# Shaping an antibody interface against MutT

The target was Mutator protein MutT from Phyllobacterium: MDQIPLSVTVDGVSAVCIRDQAFLLVERAREPSKGWLAFPGGRREEGETPQEAAIRELHEETGITATEVTYLTTVTFDYSTPEFPAPKAFRLAVFLALDPMGEAIAADDAAAVHWLRVEEMTEFDVTASVLDVVNELALGFKS

The starting antibody Fv, with its heavy chain (HC) and light chain (LC) each numbered sequentially, was: VH: QVQLVQSGAEVKKPGASVKVSCKAFGYTFTHYAIHWVRQAPGQGLEWVGWILPYIDLTNYAQKFQGRVTMTRDTSISTAYMELSRLRSDDTAVYYCARQGDDPQGFDIWGQGTMVTVSS VL: DIQMTQSPSSVSASVGDRVTIACRASESIYFNLNWYQQRPGKAPQLLIYAADTLASGVPSRFSGSGSGTDFTLTINSLQPEDFATYYCQQHTFSYQTFGGGTKLEIK

The two are predicted to dock like this:
């Protein structure tokens, strides 16, 4: 265990932005998985809360502003680097942006932005973690 | 003080419906998911579902799909759970609980509402 | 669906004893495990989250450990107020699952 102040290692964040039942996704600009769609997001900066990181990454990658977010879930997956080839859990805290404002325009590390309803996502390469969140949230829309 | 306060005990006949309320105090109601959990007498805890009050989004355990409806009224910071077509094995204490900040579990629980289904 | 198995279903112990309660997930849940304490006639209370992090106000005699599929709750120096039922809970995005509970009886 390399970081245990709360035993919760939130390594990265994602910001879910929804308009008219469509989800804001960004297209990855770099390998690996260049061209795959993911939620806006990234790693936390030193001294930053996960909430602050989610708001910052949303703005940096898409220009969308939000002053508040609410926690949805934490997605975990295996992660390794050349320095640490043994996999360890990477924890991605996923937040819903509240009252997101502005027009989404790809910026920073995003090649493009997409507003997709769940049924439209089959036409794209979408990361598994995004599909898990989207499918669960979309079930709530249909109920 | 942060708390969840639930409506009082209910006695129902089989086939009826029950609607339990859960009022939030001391925090911003729309910023946290509300879960519903039930406990039959002498039994363990059973998750029923959650509602995300900000966008009125719900998710129900498969066992309850088609019989449960979760709603909220943000103007009075209140969540509701309605269970229809009641049967005797729905007799339980029903709790609401707030899902805390990342990734805390259910950090605030209501006091529970006893629902008794008998003929 | 992820199944959570708790053991033992009940345990009797004396004040001052060390008690260990186990929880096993049917597949890896990494660190996404919470523990709850439920005293008789009361709502459950969050005891531990993220497998090993004590909730606010929880005495240091409680500790959690484990990752993946095997988790434990340990109570060091058992006190009379620890008479309760303890539940583990997996927390993944798709659904929530509680263990069957472990009833701790103080002799």
């Amino acid at each position: 265990m390399d970081q245990i102040p709360l035993s919760v290692t939130v390594d990265g964040v994602s910001a879910v932005c929804i308009r008219d039942q469509a989800f804001l996704l960004v297209e990855r600009a770099r390998e690996p998985s260049k061209g795959w769609l993911a939620f806006p997001g990234g790693r936390r900066e030193e001294g930053e809360t996960p909430q602050e990181a989610a708001i910052r990454e949303l703005h940096e990658e898409t220009g969308i502003t939000a002053t508040e977010v609410t926690y949805l879930t934490t997605v975990t997956f295996d992660y390794s680097t050349p320095e640490f080839p043994a996999p360890k859990a990477f924890r991605l805290a996923v937040f819903l942006a509240l009252d997101p404002m502005g027009e989404a325009i790809a910026a920073d590390d995003a090649a493009a932005v997409h507003w997709l309803r769940v049924e439209e996502m089959t036409e794209f390469d979408v990361t598994a973690s995004v599909l898990d969140v989207v499918n669960e949230l979309a079930l709530g829309f249909k109920s | 003080q942060v708390q969840l306060v639930q409506s009082g005990a209910e006695v129902k006949k089989p086939g009826a419906s029950v609607k339990v309320s859960c009022k939030a105090f001391g925090y911003t109601f729309t910023h946290y998911a509300i879960h519903w959990v039930r406990q039959a007498p002498g039994q363990g805890l059973e998750w029923v579902g959650w509602i995300l009050p900000y966008i009125d989004l719900t998710n129900y355990a498969q066992k309850f799909q088609g019989r449960v409806t979760m709603t909220r009224d943000t103007s009075i910071s209140t969540a509701y759970m309605e269970l229809s077509r009641l049967r005797s094995d729905d007799t339980a204490v029903y709790y609401c609980a707030r899902q805390g900040d990342d990734p805390q579990g259910f950090d605030i629980w209501g006091q529970g509402t006893m629902v008794t289904v008998s003929s | 669906d992820i199944q959570m198995t708790q053991s033992p279903s009940s345990v009797s112990a004396s004040v001052g004893d060390r008690v260990t309660i186990a929880c096993r997930a049917s597949e890896s849940i990494y660190f996404n495990l919470n523990w709850y304490q439920q005293r008789p006639g009361k709502a459950p209370q969050l005891l531990i989250y993220a497998a090993d992090t004590l909730a606010s106000g929880v005495p240091s005699r409680f500790s959690g450990s484990g990752s993946g599929t095997d988790f434990t709750l340990t109570i060091n120096s058992l006190q009379p107020e620890d008479f309760a039922t303890y539940y583990c809970q997996q927390h993944t995005f798709s659904y929530q699952t509680f263990g069957g509970g472990t009833k701790l009886e103080i002799k």

All structures and outcomes here come from computational predictions of the interface, not from measurements.

## The HC CDR3 loop near target Tyr71

The first variant carried HC p.Pro103Asn, replacing a proline that only grazed the target's Tyr71, Thr74 and Arg91. It ranked level with the starting design, which remained the baseline, the best design so far. The pose shifted, and the asparagine made a backbone hydrogen bond to Tyr71 and rested on Thr74, without apparent net benefit.

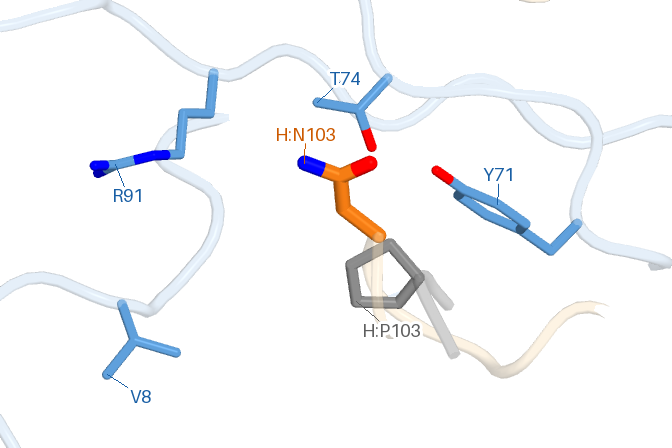
HC p.Pro103Asn, with the old side chain gray, the new one orange, and target residues including Tyr71, Thr74 and Arg91 blue. Only one of the repeated predictions is pictured each time, with dashes for its possible hydrogen bonds; some don't hold up in repeat predictions, and the text doesn't count them.

HC p.Asp102Glu lengthened an aspartate that lay against target Tyr71 and hydrogen-bonded to Thr74. The modelled interaction hardly changed, and the baseline stayed. Glutamate kept Tyr71 and reached Pro50 but lost the hydrogen bond, perhaps an even trade.

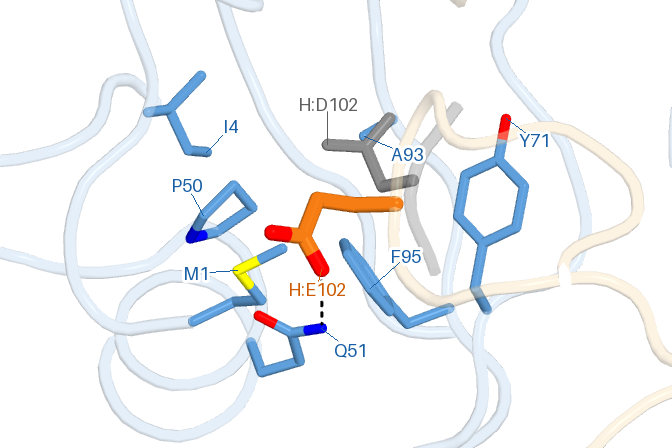
HC p.Asp102Glu beside target Pro50, Gln51 and Tyr71.

## Around target Leu72

HC p.Leu52Ile altered a CDR2 leucine that sat against Leu72 on a target strand. The modelled interaction became much stronger, and this variant became the baseline. Isoleucine settled against target Leu96 instead. Both side chains are hydrophobic and equal in size, so the gain probably came from shape: isoleucine branches closer to the backbone.

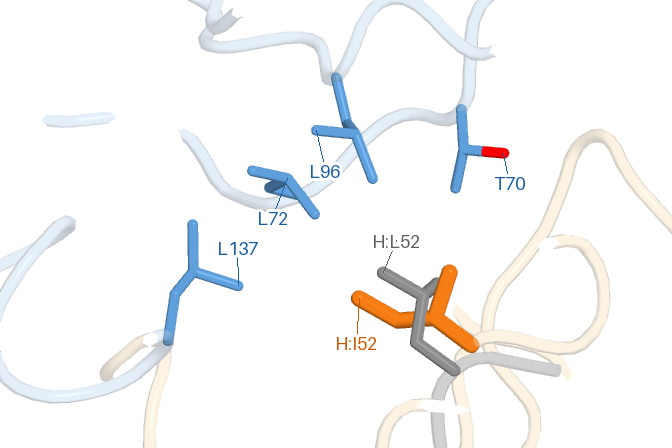
HC p.Leu52Ile among target Thr70, Leu72, Leu96 and Leu137.

The next variant combined HC p.Gln99Trp + LC p.Tyr30Arg + LC p.Asn32Lys + LC p.Phe93Leu. On the target, the glutamine had touched Tyr71, the tyrosine had met Thr76 and Asp78, and the asparagine had hydrogen-bonded to Thr76. The phenylalanine had nestled among Leu72, Thr73, Val133, Glu136 and Leu137. The combination ranked far lower and was dropped. No reliable pose emerged, so the cause is uncertain, though a bulky tryptophan or the added positive charges may have fitted poorly.

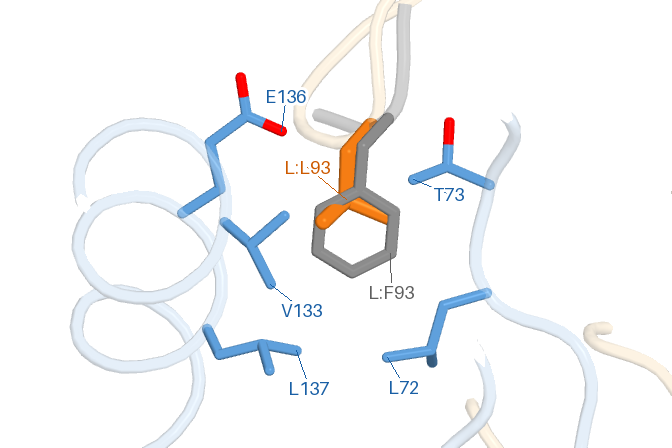
LC p.Phe93Leu with target Leu72, Thr73, Val133, Glu136 and Leu137.

## The target loops at Glu68 and Leu98

HC p.His31Ala removed a CDR1 histidine that hydrogen-bonded to target Glu68. The modelled interaction weakened, so histidine stayed. Alanine made a backbone hydrogen bond to target Thr70, but its methyl group cannot bond with a carboxylate, which likely explains the loss.

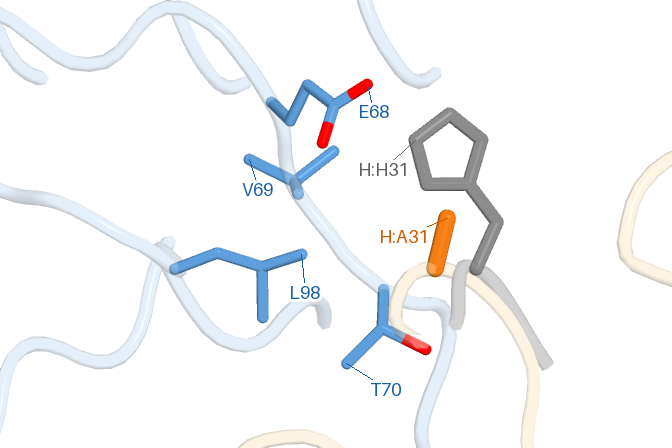
HC p.His31Ala near target Glu68, Val69, Thr70 and Leu98.

HC p.His31Gln replaced that same partner of Glu68 with a flexible amide. This variant ranked far below the baseline and was set aside. Glutamine only skimmed the target from Glu68 to Tyr71, suggesting that a polar group helps here only if it is positioned to make the bond.

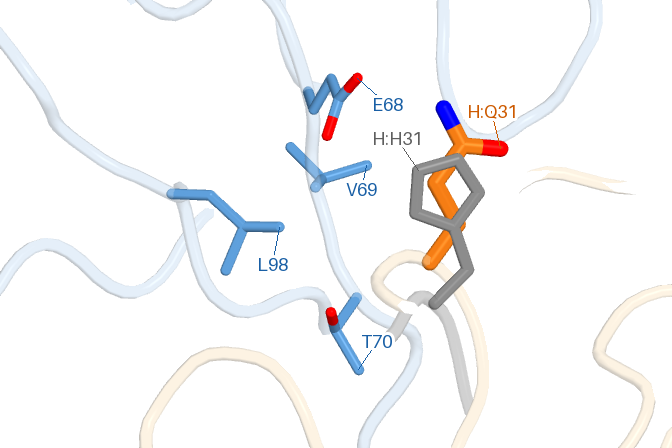
HC p.His31Gln near target Glu68, Val69, Thr70 and Leu98.

HC p.Tyr54Ile exchanged a CDR2 ring that leaned on target Leu98 for a smaller, branched side chain. The ranking fell sharply, and tyrosine was retained. The complex could not be modelled with confidence, but the ring's broad face may supply packing that isoleucine cannot.

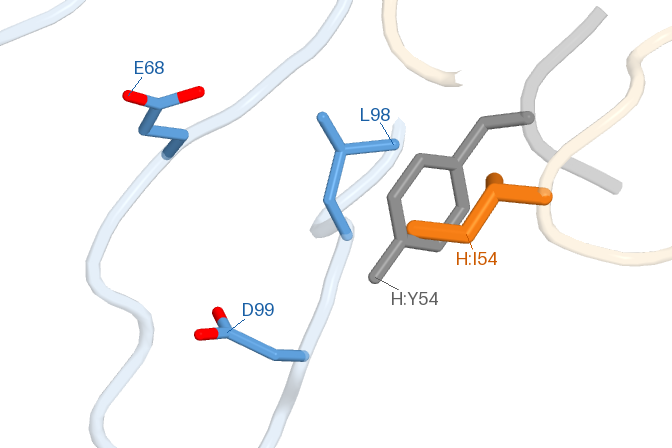
HC p.Tyr54Ile beside target Glu68, Leu98 and Asp99.

## The target's Glu136 helix and nearby strands

LC p.Ser94Asn enlarged a CDR3 serine resting on Glu136 in a target helix. The variant ranked lower and was not kept. Asparagine still touched Glu136, and LC Phe93 even gained a backbone hydrogen bond to target Thr73, so the contacts do not explain the decline.

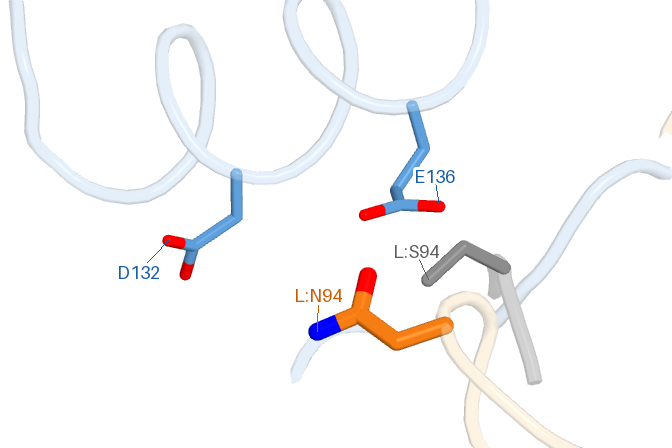
LC p.Ser94Asn next to target Asp132 and Glu136.

HC p.Gln104Pro replaced a CDR3 glutamine that hydrogen-bonded to target Thr74. The modelled interaction grew stronger, making this the new baseline. Proline only brushed Tyr71 and Thr74, but contacts appeared elsewhere. HC His31 bonded backbone to backbone with target Tyr71, HC Ile52 met target Leu72, and HC Tyr54 hydrogen-bonded to target Asp99. Proline restricts backbone motion and may have held the loop in a shape that seated its neighbours better.

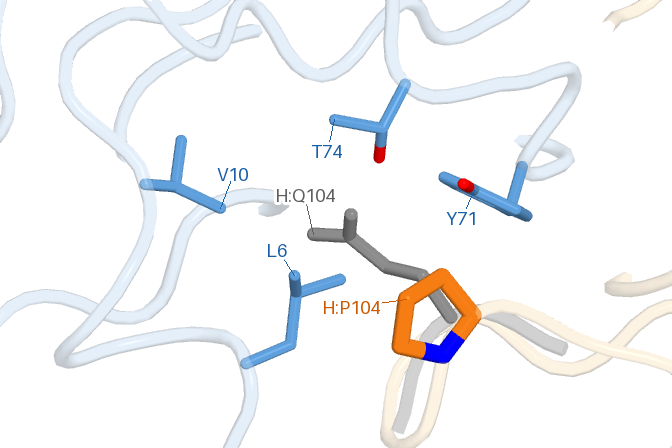
HC p.Gln104Pro with target Leu6, Val10, Tyr71 and Thr74.

Next came HC p.Tyr32His + HC p.Leu57Ile + HC p.Thr58Ser + HC p.Pro103Asn. The tyrosine had lain against target Tyr71, and the leucine against Leu137, Gly140 and Phe141. The threonine had grazed Gly140, while the proline had no consistent partner. Together the mutations ranked higher, and all entered the baseline.

Isoleucine kept the leucine's partners, while the histidine, serine and asparagine made only glancing contacts. HC His31 now pressed against target Glu68 and Leu98 and traded its backbone bond with Tyr71 for one with Thr70, while HC Tyr54 lost its bond to target Asp99. The loops may have settled more favorably, but no single mutation can take the credit.

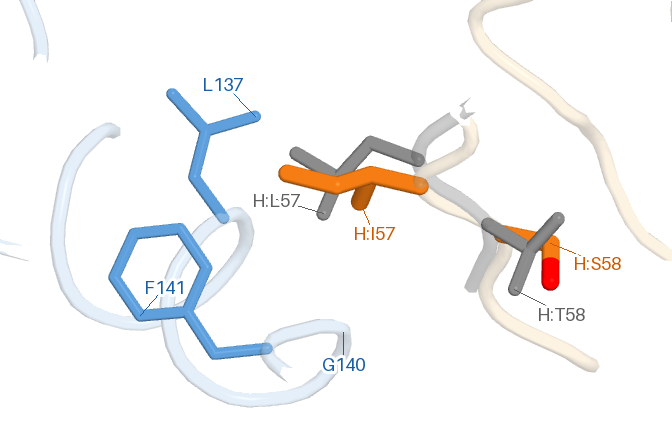
HC p.Leu57Ile + HC p.Thr58Ser beside target Leu137, Gly140 and Phe141.

## Across the HC and LC loops

Another variant carried HC p.His31Ser + HC p.Asp56Gly + HC p.Phe106Leu + LC p.Tyr30Lys. The histidine had engaged target Glu68, Thr70 and Leu98, and the aspartate had formed a salt bridge with Lys142. The phenylalanine had no lasting target contact, while the tyrosine had covered Thr76, Phe77 and Asp78. The ranking was essentially unchanged, so the baseline stood.

Serine preserved the hydrogen bond to Glu68, which may be why it was tolerated where alanine and glutamine were not. Glycine gave up the salt bridge, leucine made no regular contact, and lysine lay along target Thr76 and bonded to its backbone.

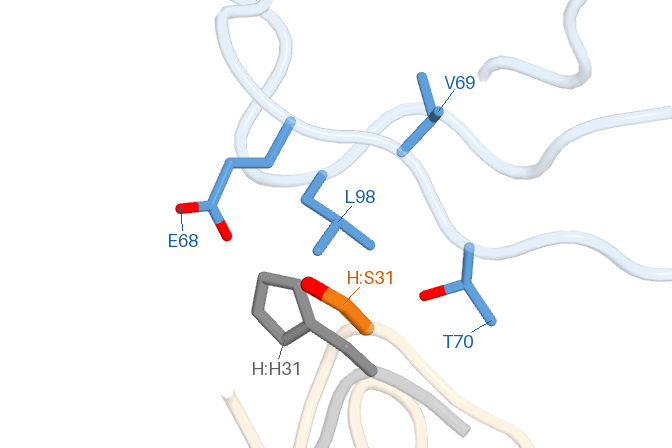
HC p.His31Ser near target Glu68, Val69, Thr70 and Leu98.

HC p.Asn59Gly + HC p.Asp102Thr + LC p.Tyr30Asn + LC p.Phe93Asp also spanned both chains. HC Asn59 had hydrogen-bonded to the side chain and backbone of target Glu136, and HC Asp102 had skimmed target Gln51 and Tyr71. LC Tyr30 had covered the target's Thr76 strand, and LC Phe93 had bridged its Leu72 strand and Glu136 helix. The modelled interaction was much weaker, and the variant was discarded.

Neither HC Gly59 nor LC Asp93 held on to the target, although HC Thr102 reached target Pro50 and LC Asn30 kept target Thr76. The salt bridge to target Lys142 also disappeared. Losing the Glu136 bonds while bringing a negative charge to a largely hydrophobic patch beside that glutamate was plausibly costly, though these effects were not separated.

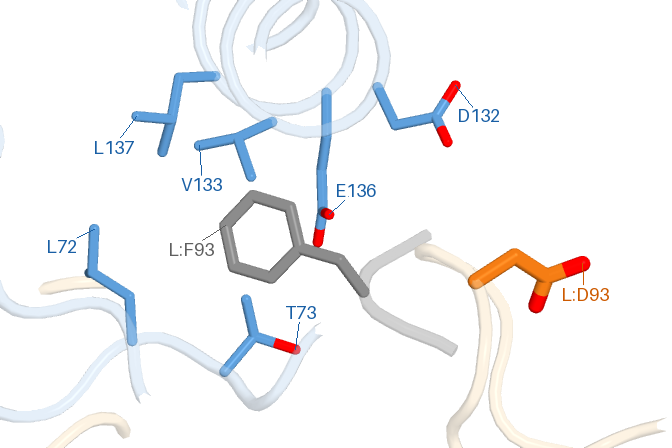
LC p.Phe93Asp with target Leu72, Val133, Glu136 and Leu137.

HC p.Asp101Ala trimmed a CDR3 residue whose backbone hydrogen-bonded to target Gln51. The variant ranked alongside the baseline and did not replace it. Alanine kept that bond, suggesting that the acidic side chain mattered little. The salt bridge between HC Asp56 and target Lys142 was lost without evident cost.

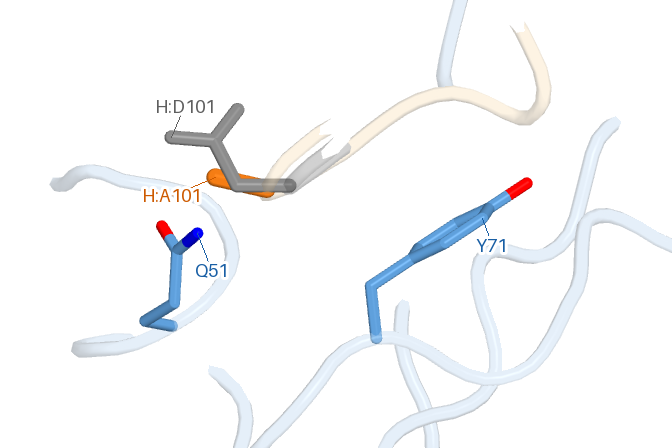
HC p.Asp101Ala beside target Gln51 and Tyr71.

HC p.Asp101Gly + LC p.Tyr30Lys + LC p.Phe93Leu + LC p.Ser94Gly changed the same partner of target Gln51, along with the tyrosine on the Thr76 strand, the phenylalanine between strand and helix, and the serine on Glu136. The modelled interaction held steady, leaving the baseline in place. HC Gly101 kept the backbone bond, LC Lys30 bonded to target Thr76's backbone, and LC Gly94 just brushed target Glu136. LC Leu93 retained all the ring's partners except Leu137, so a smaller hydrophobic residue seemed adequate in this combination.

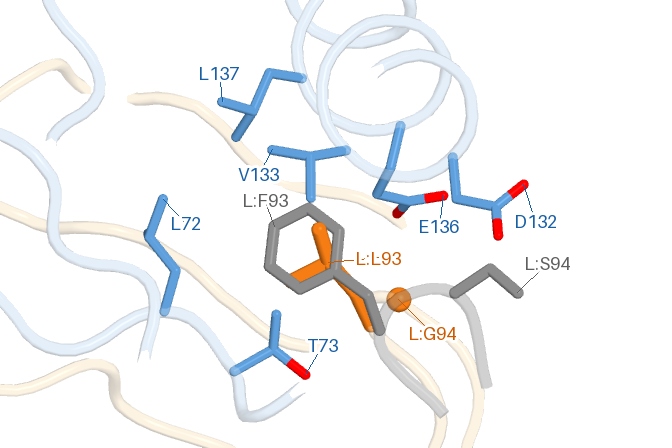
LC p.Phe93Leu + LC p.Ser94Gly with target Leu72, Val133, Glu136 and Leu137.

## The whole interface

The best design carried HC p.Tyr32His + HC p.Leu52Ile + HC p.Leu57Ile + HC p.Thr58Ser + HC p.Pro103Asn + HC p.Gln104Pro, with the LC unchanged. It ranked far above the start, and its interface was predicted with confidence.

Its sequence was: VH: QVQLVQSGAEVKKPGASVKVSCKAFGYTFTHHAIHWVRQAPGQGLEWVGWIIPYIDISNYAQKFQGRVTMTRDTSISTAYMELSRLRSDDTAVYYCARQGDDNPGFDIWGQGTMVTVSS VL: DIQMTQSPSSVSASVGDRVTIACRASESIYFNLNWYQQRPGKAPQLLIYAADTLASGVPSRFSGSGSGTDFTLTINSLQPEDFATYYCQQHTFSYQTFGGGTKLEIK

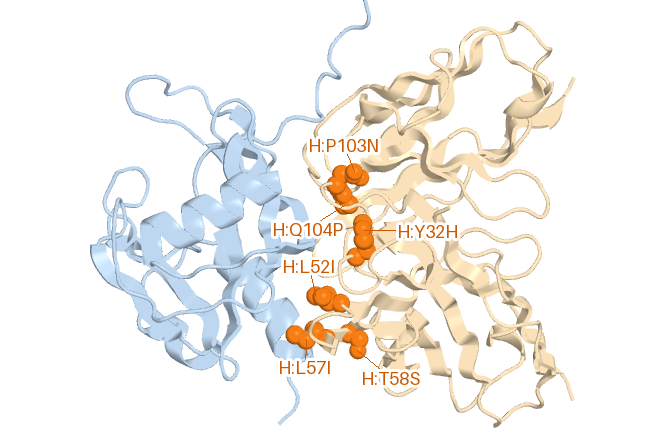
The final complex, with the target pale blue, the binder pale orange, and side chains that differ from the start as orange spheres.

The predictions favored well-fitted hydrophobic side chains over MutT's nonpolar surface: HC Ile52 at Leu72, HC Ile55 at Leu96, HC Tyr54 at Leu98, HC Ile57 at Leu137 and Phe141, and LC Phe93, or possibly leucine, between Leu72 and the helix. Around these, they favored hydrogen-bond donors for the target's glutamates, with HC His31 at Glu68 and probably HC Asn59 at Glu136, plus proline at HC 104 and a small residue at LC 94.

They argued against losing the bond from HC 31 to target Glu68, swapping HC Tyr54 for isoleucine and, less certainly, putting an acidic residue at LC 93. Single substitutions at HC 101 to 103 made little difference, and the salt bridge to target Lys142 appeared dispensable.